The target is the VapC45 PIN like domain-containing protein.

Target sequence: MSSPRNTASAKRKSKRSAERNSSAQKSSPPPEFLLDRCLGKGVAIGLAELGWIIHRITDHFPNDAQAITDEEWIDYGLCHGWIPLCKDSRIKSRPAERRPLVDHDAPLFYLDNQQLVITEMIARFHSAQAAIYRAIRRGGAAAYAVGPVGQRLRKTWP

Starting binder: QQMSGDDMLEAVVKAAKAAGLSKEDIKEVVLLALPVIGPEEERQLRRRRRLRRRRRHRRRRHRRR

In silico complex, binder last:
């Protein structure tokens, strides 16, 4: 009965439990993000320079990721622990794209305006960074609209 | 002559890196390019004038611990 599973198992479970059960949110690793192709290279560069950990789907799929569905790239990212950032709200009208969020119990963040220039897109995400990070730590399958600078993050699904 | 925001930001970041600017300097360049940054970030960029506020530590915040 003195098997080391108590030691090794407790250490691994303690890490995950502390991340979920305790208020030791300070010890959590920073979130990493996978960006929708439509957000573009400039958003990825800007956020990365501002200290975000950014991955682009065009780096992970052939043909500039043109053949990959939203369900596919979102699920791929969440399997790696990467939170999806999207340019628009199409996930709300396409239930199949919500499935990866449910499967991984994870949130998605999107812009509520399709006519933004690159610097406004960066400004919206970055000004909402603290709220985005809090929503990620909270967990739960959800879609959040990221509105104008100064506006609170809004859960729009479920 | 007009550049898209994507082209302008990428060009500015590339130029800053080629000039050997630090990560912190490049971050400030990006922040300066954003249309709506909180007033505190803009004051940060102007804080190079800290000669006026006594060249020692940022004494008020540093000392209020």
């Amino acid at each position: 009965m003195s098997s080391p599973r108590n030691t090794a198992s407790a250490k691994r479970k303690s890490k995950r439990s502390a991340e979920r059960n305790s208020s030791a949110q300070k010890s959590s690793p920073p979130p990493e993000f996978l960006l929708d192709r439509c957000l573009g290279k400039g958003v990825a560069i800007g956020l990365a320079e501002l200290g975000w950990i950014i991955h682009r789907i065009t780096d992970h799929f052939p043909n500039d990721a043109q053949a990959i569905t939203d369900e596919e790239w979102i699920d791929y990212g969440l399997c790696h622990g990467w939170i999806p950032l999207c340019k628009d709200s199409r996930i709300k009208s396409r239930p199949a794209e919500r499935r990866p969020l449910v499967d991984h119990d994870a949130p998605l963040f999107y812009l509520d305006n399709q006519q933004l220039v690159i610097t406004e897109m960066i400004a919206r995400f970055h000004s909402a960074q603290a709220a985005i990070y809090r929503a990620i730590r909270r967990g739960g399958a959800a879609a959040y609209a990221v509105g104008p600078v100064g506006q609170r993050l809004r859960k729009t699904w479920p | 002559q007009q550049m898209s925001g994507d082209d302008m930001l990428e060009a500015v970041v590339k130029a800053a890196k080629a000039a050997g600017l630090s990560k912190e300097d490049i971050k400030e360049v990006v922040l300066l390019a954003l249309p709506v940054i909180g007033p505190e970030e803009e004051r940060q960029l102007r804080r190079r004038r800290r000669l006026r506020r006594r060249r020692r530590h940022r004494r008020r915040r540093h000392r209020r611990r």

Every structure and outcome here is computed, and none is measured.

Problem. Gain, loss or no change from the binder mutations L34→S + V36→F?

Solution. A predicted loss. In the binder's second helix, L34 rests against target T119, I122 and A123, and V36 against target V149. The mutant cannot be placed reliably. Serine may give up hydrophobic contact, or phenylalanine may be too bulky. The starting binder remains the working design.

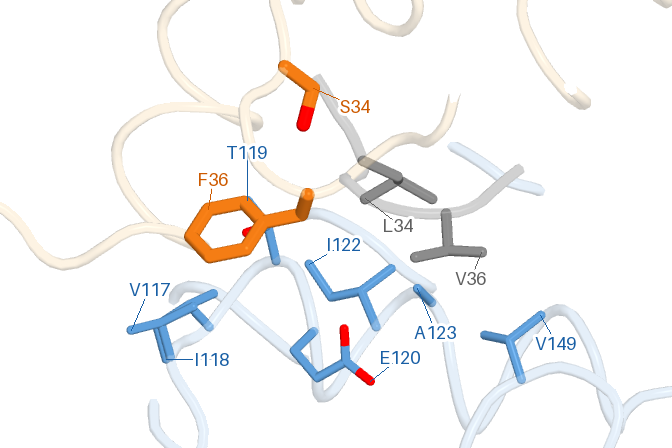
L34→S + V36→F on the earlier pose near target T119, I122, A123 and V149, with old side chains gray, new ones orange and target residues blue. Here and below, any dashes link polar atoms that lie close in one sampled model; the text counts only contacts that most of the models share.

Problem. Is L9→I + K27→A tolerated without loss of affinity?

Solution. Yes, and predicted affinity even improves. In the first helix, L9 only grazes target G42, G46, I118 and I122, whereas I9 settles against target T119 and I122. In the second, alanine loosens lysine's contact with target L50. Snugger hydrophobic packing at position 9 may explain the gain, though neither mutation is tested alone. Both enter the working design.

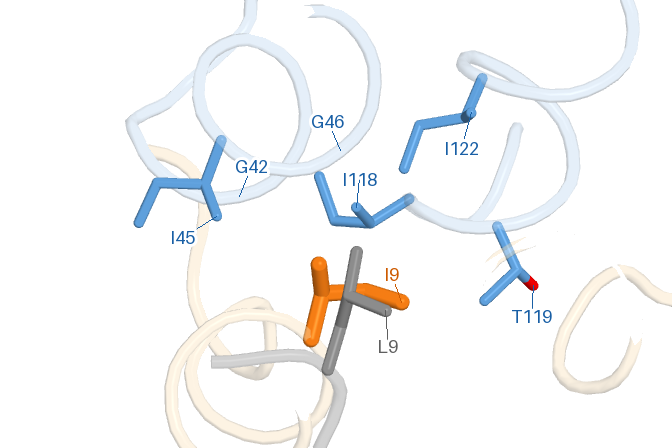
L9→I beside target G42, I45, G46, I118, T119 and I122.

Problem. Characterise the effect of R54→A on binding to the target.

Solution. Neutral: predicted binding is about the same. Far along the second helix, neither side chain keeps contact with the target. The working design retains R54.

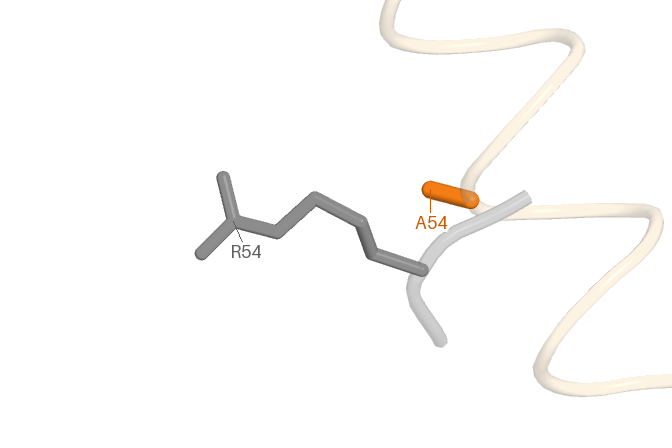
R54→A, with the old binder overlaid on the new pose and no target residue nearby.

Problem. Gain, loss or no change from K23→A + A27→G?

Solution. A large predicted loss. Early in the second helix, K23 has no lasting target partner and A27 only brushes target E49 and L50, so contacts hardly explain why the mutant lacks a dependable pose. Glycine may destabilise the helix, but its effect is not isolated. Neither mutation is kept.

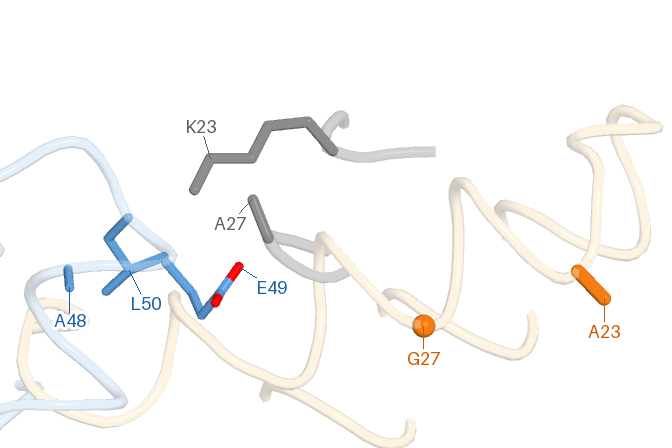
K23→A + A27→G on the earlier pose, near target A48, E49 and L50.

Problem. Is D6→Y + K17→M tolerated without loss of affinity?

Solution. No, predicted affinity falls sharply. In the first helix, D6 hydrogen-bonds to the backbone of target G42 and touches target I118, while K17 forms a salt bridge with target E49. The mutant's placement is uncertain, plausibly because tyrosine lacks the compact carboxylate and methionine the positive charge. Both are discarded.

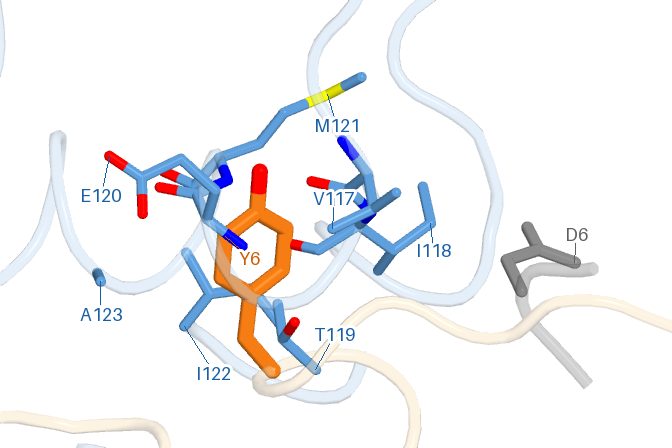
D6→Y on the earlier pose, with target V117 through A123.

Problem. Characterise the effect of K23→V on binding.

Solution. Strongly unfavourable: predicted binding suffers, and no convincing pose emerges. K23 has no steady contact to lose, so the cause may lie within the binder, as beta-branched valine suits helices poorly. K23 stays.

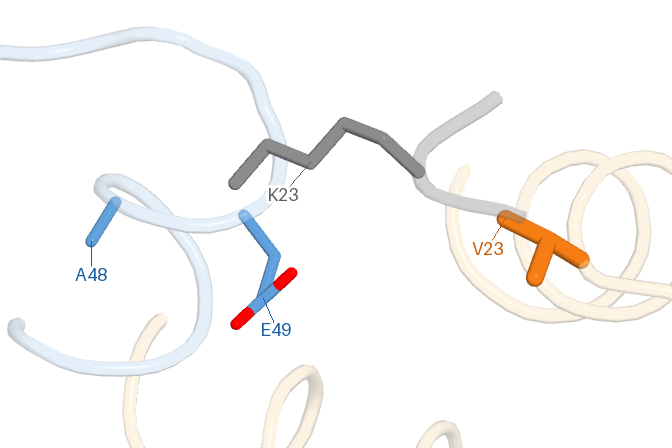
K23→V on the earlier pose, near target A48 and E49.

Problem. Gain, loss or no change from R56→G?

Solution. Essentially no predicted change. Neither residue engages the target from this late stretch of the second helix, where flexibility seems to cost little. The working design is unchanged.

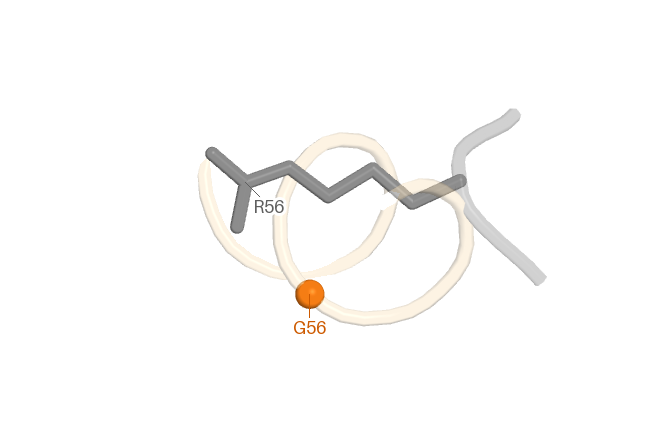
R56→G, with the old binder on the new pose and no target residue in range.

Problem. Is K17→R + A27→G tolerated without loss of affinity?

Solution. No, much predicted affinity is lost. Arginine could in principle preserve the salt bridge from K17 to target E49, yet the mutant has no reliable pose. Both mutants containing G27 fare badly, which casts suspicion on glycine without clearing arginine. The pair is dropped.

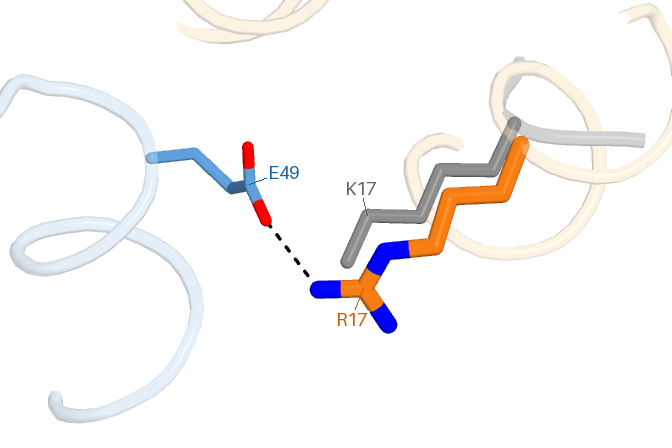
K17→R beside target E49.

Problem. Characterise the effect of V13→I + L31→Q on binding.

Solution. Very unfavourable in the prediction. V13, in the first helix, lies against target I45 and E49, and L31, in the second, against target L50. The mutant's contacts are uncertain, but isoleucine may crowd its neighbours, or polar glutamine may suit the target leucine poorly. Neither is adopted.

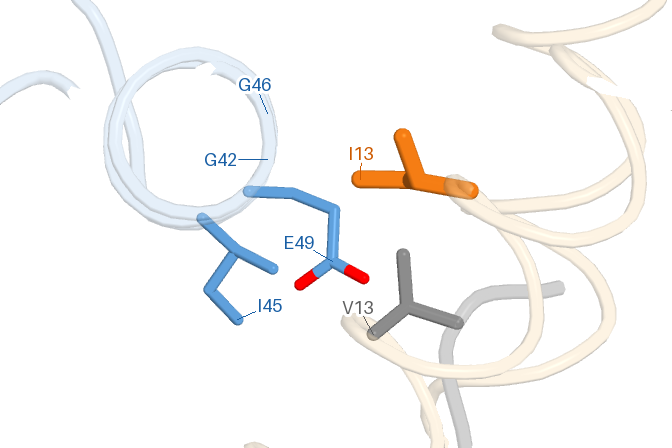
V13→I among target G42, I45, G46 and E49.

Problem. Gain, loss or no change from L31→I?

Solution. A large computed loss. L31 meets target L50, while the mutant finds no clear placement. The two side chains are equal in size and both hydrophobic, so branching next to the backbone probably upsets the packing or the helix. L31 stays.

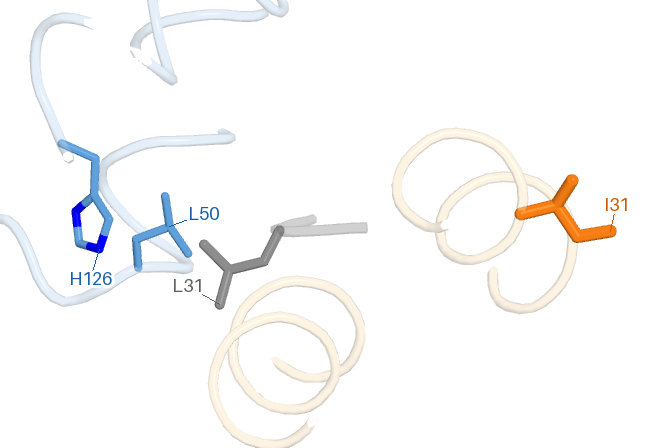
L31→I on the earlier pose, near target L50 and H126.

Problem. Is I26→R + R64→Q tolerated without loss of affinity?

Solution. Yes, and modelled affinity rises. In the second helix, R26 preserves isoleucine's packing against target E49 and adds a salt bridge to it. The binder shifts, bringing A27 against target L50 and L31 against target H126. Position 64 has no steady partner before or after, so the new charge pair is the likelier, though unproven, cause. Both mutations join the working design.

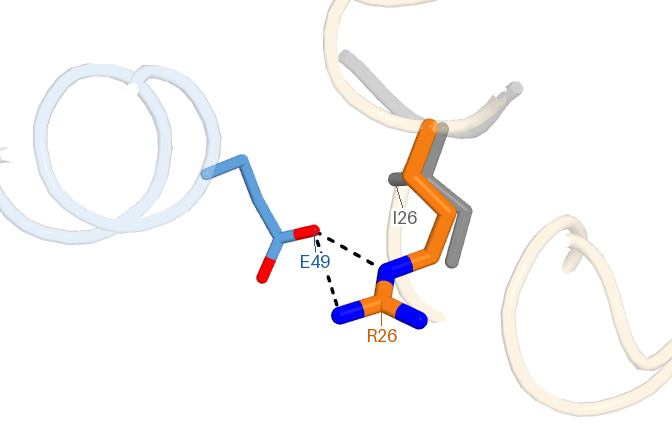
I26→R beside target E49.

Problem. Characterise the effect of I9→Q + V30→Y on binding.

Solution. Unfavourable: predicted binding suffers greatly. I9 now nestles against target G42, I45, T119 and I122, and V30, in the second helix, against target E49 and L50. The mutant has no trustworthy pose. A polar amide in a largely hydrophobic patch, or a large ring in valine's space, could be responsible. Both are set aside.

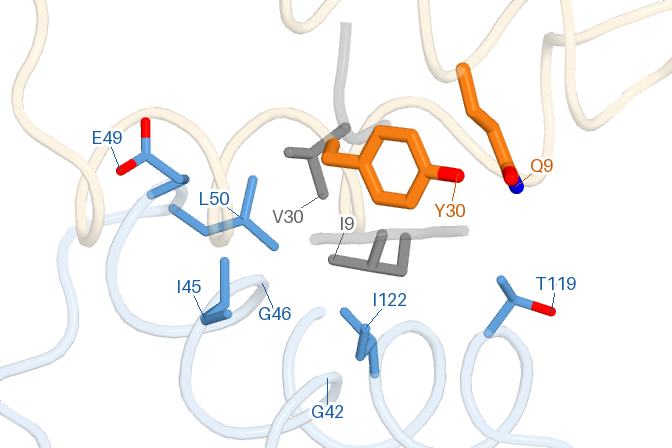
I9→Q + V30→Y on the earlier pose, with target G42, I45, E49, L50, T119 and I122.

Problem. Gain, loss or no change from H57→G + R59→G?

Solution. No appreciable change is predicted. These positions near the binder's end hold no target contact in either form. The working design stands.

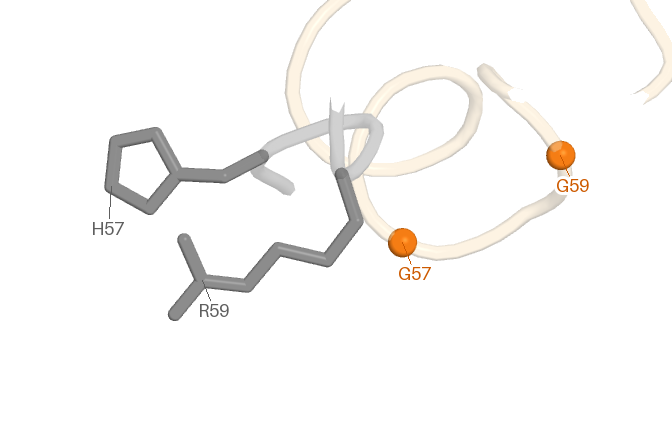
H57→G + R59→G, with the old binder on the new pose and no target residue close by.

Problem. Is D6→F + K23→N tolerated without loss of affinity?

Solution. No, computed affinity drops steeply. In the working design, D6 and K23 hydrogen-bond to the backbones of target G42 and A48, respectively. Phenylalanine cannot make the first bond, and asparagine may be too short for the second. The mutant cannot be positioned with confidence and is dropped.

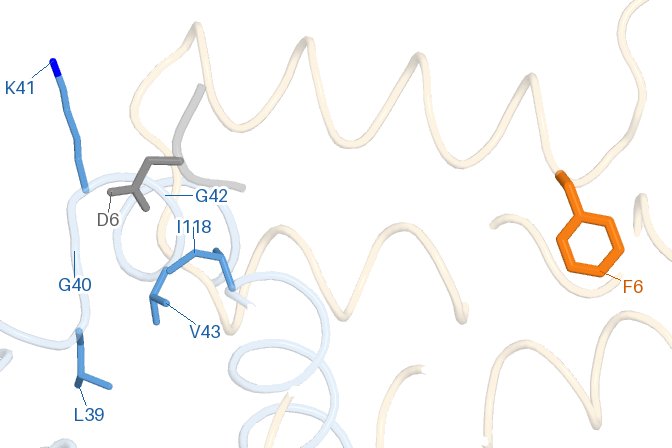
D6→F on the earlier pose, near target G40, K41, G42 and I118.

Problem. Characterise the effect of R55→N on binding.

Solution. Neutral: modelled binding is practically unaltered. The pose shifts, but neither residue engages the target from this distant part of the second helix. R55 stays.

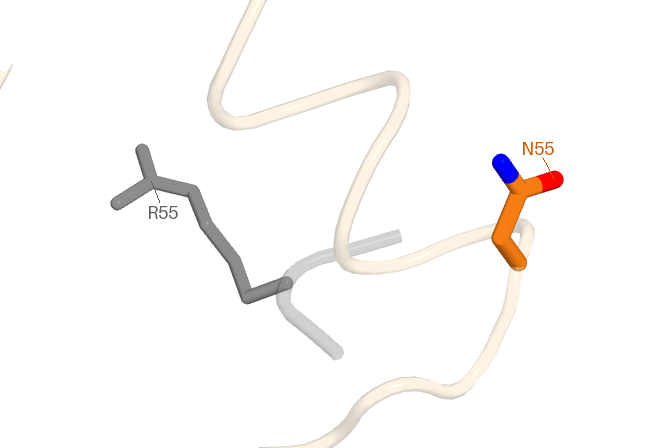
R55→N, with the old binder on the new pose and no neighbouring target residue.

Problem. Gain, loss or no change from P39→K?

Solution. A large predicted gain. Neither residue holds the target directly, but proline disrupts helices, so replacing it may let the second helix settle differently. As the pose shifts, binder D7 gains a salt bridge with target K41, binder I37 meets target T119, and binder E41 meets target V117. Binder I9 and P35 release target T119. The working design takes K39.

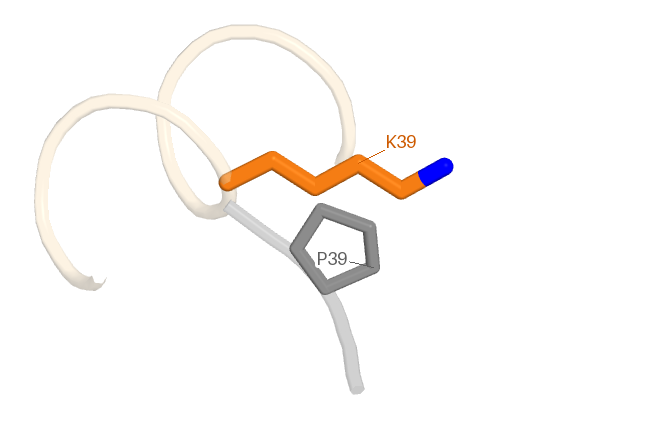
P39→K, with the old binder on the new pose and no target residue nearby.

Problem. Is K23→E + A27→R tolerated without loss of affinity?

Solution. Yes, with predicted affinity about unchanged. K23 now only skims target A48, E49 and G51, and E23 has no lasting contact. R27 trades alanine's packing against target L50 for glancing contacts with target E49, L50 and H126. Both newcomers suit helices, which may explain the tolerance. Neither is carried forward.

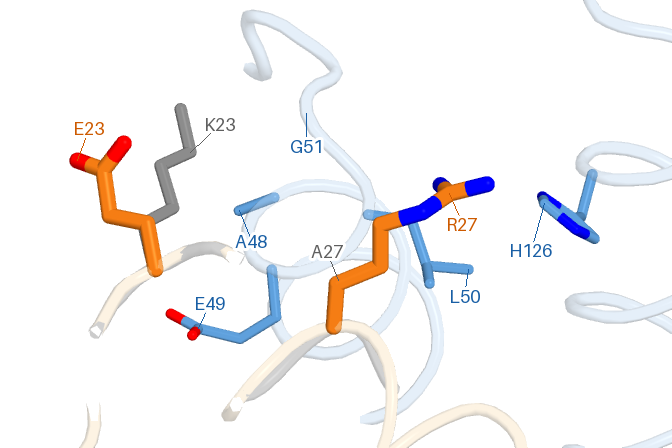
K23→E + A27→R near target A48, E49, L50, G51 and H126.

Problem. Characterise the effect of L31→F on binding.

Solution. Neutral in the prediction. Leucine sits against target L50 and H126, whereas phenylalanine only brushes that L50. Looser contact is apparently affordable, hinting that isoleucine's earlier trouble lies in its branching, although the working design has since changed. L31 remains.

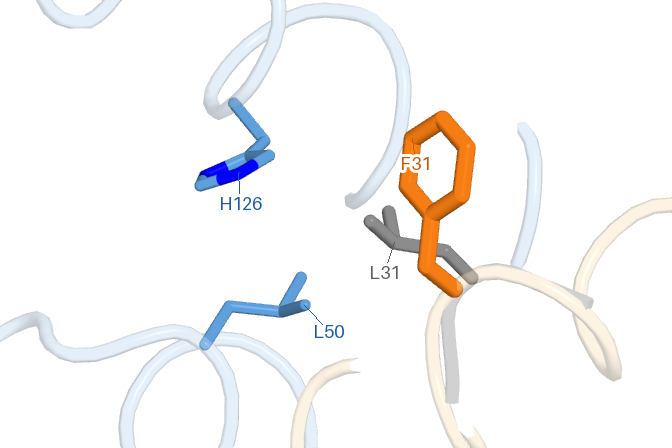
L31→F beside target L50 and H126.

Problem. Gain, loss or no change from E10→D + L31→A?

Solution. A predicted loss. In the first helix, the shorter D10 still touches target I45 but loses glutamate's salt bridge with target K41. A31 scarcely reaches target L50 and leaves target H126. Binder I9 also loses target I122, and binder L34 loses target A123. Either shortening could be responsible, and neither is kept.

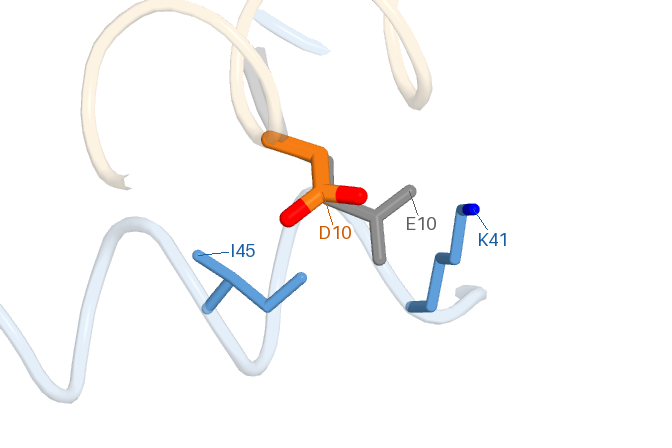
E10→D beside target K41 and I45.

The best design carries L9→I + I26→R + K27→A + P39→K + R64→Q. It is predicted to bind far better than the start, with a confidently modelled interface.

Final binder: QQMSGDDMIEAVVKAAKAAGLSKEDRAEVVLLALPVIGKEEERQLRRRRRLRRRRRHRRRRHRQR

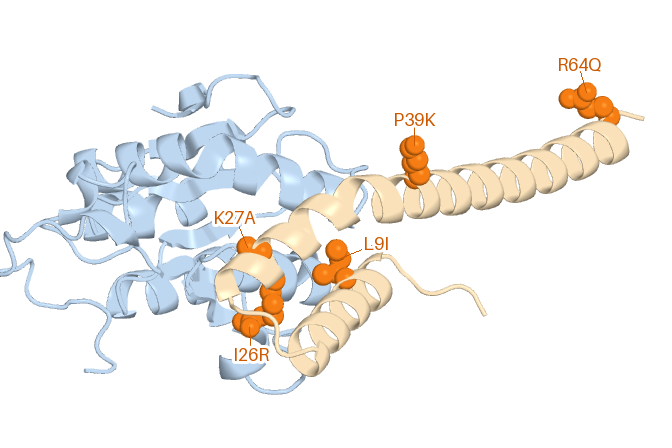
The final complex, with the target pale blue, the binder pale orange and side chains that differ from the start as orange spheres.

The predictions favour a hydrophobic centre, with binder I9, V13, V30, L31 and L34 covering target I45, L50, I122 and A123, and binder I37 against target T119. Around it they favour complementary charges with enough reach: acidic D7 and E10 for target K41, and basic K17 and R26 for target E49. Binder carboxylates also hydrogen-bond to the target backbone, D6 at target G42 and E41 at target I118 and T119. The positions tried from 54 to 59 seem to matter little.

The clearest things to avoid in the binder are proline at 39, valine at 23 and isoleucine at 31, which suggests a preference for helix-friendly residues along the binding stretch of the second helix. Less certainly, because the evidence comes from paired mutations, the predictions disfavour glycine at 27, aromatic rings at 6 or 30, polar side chains at 9, 31 or 34, and a shortened acid at 10.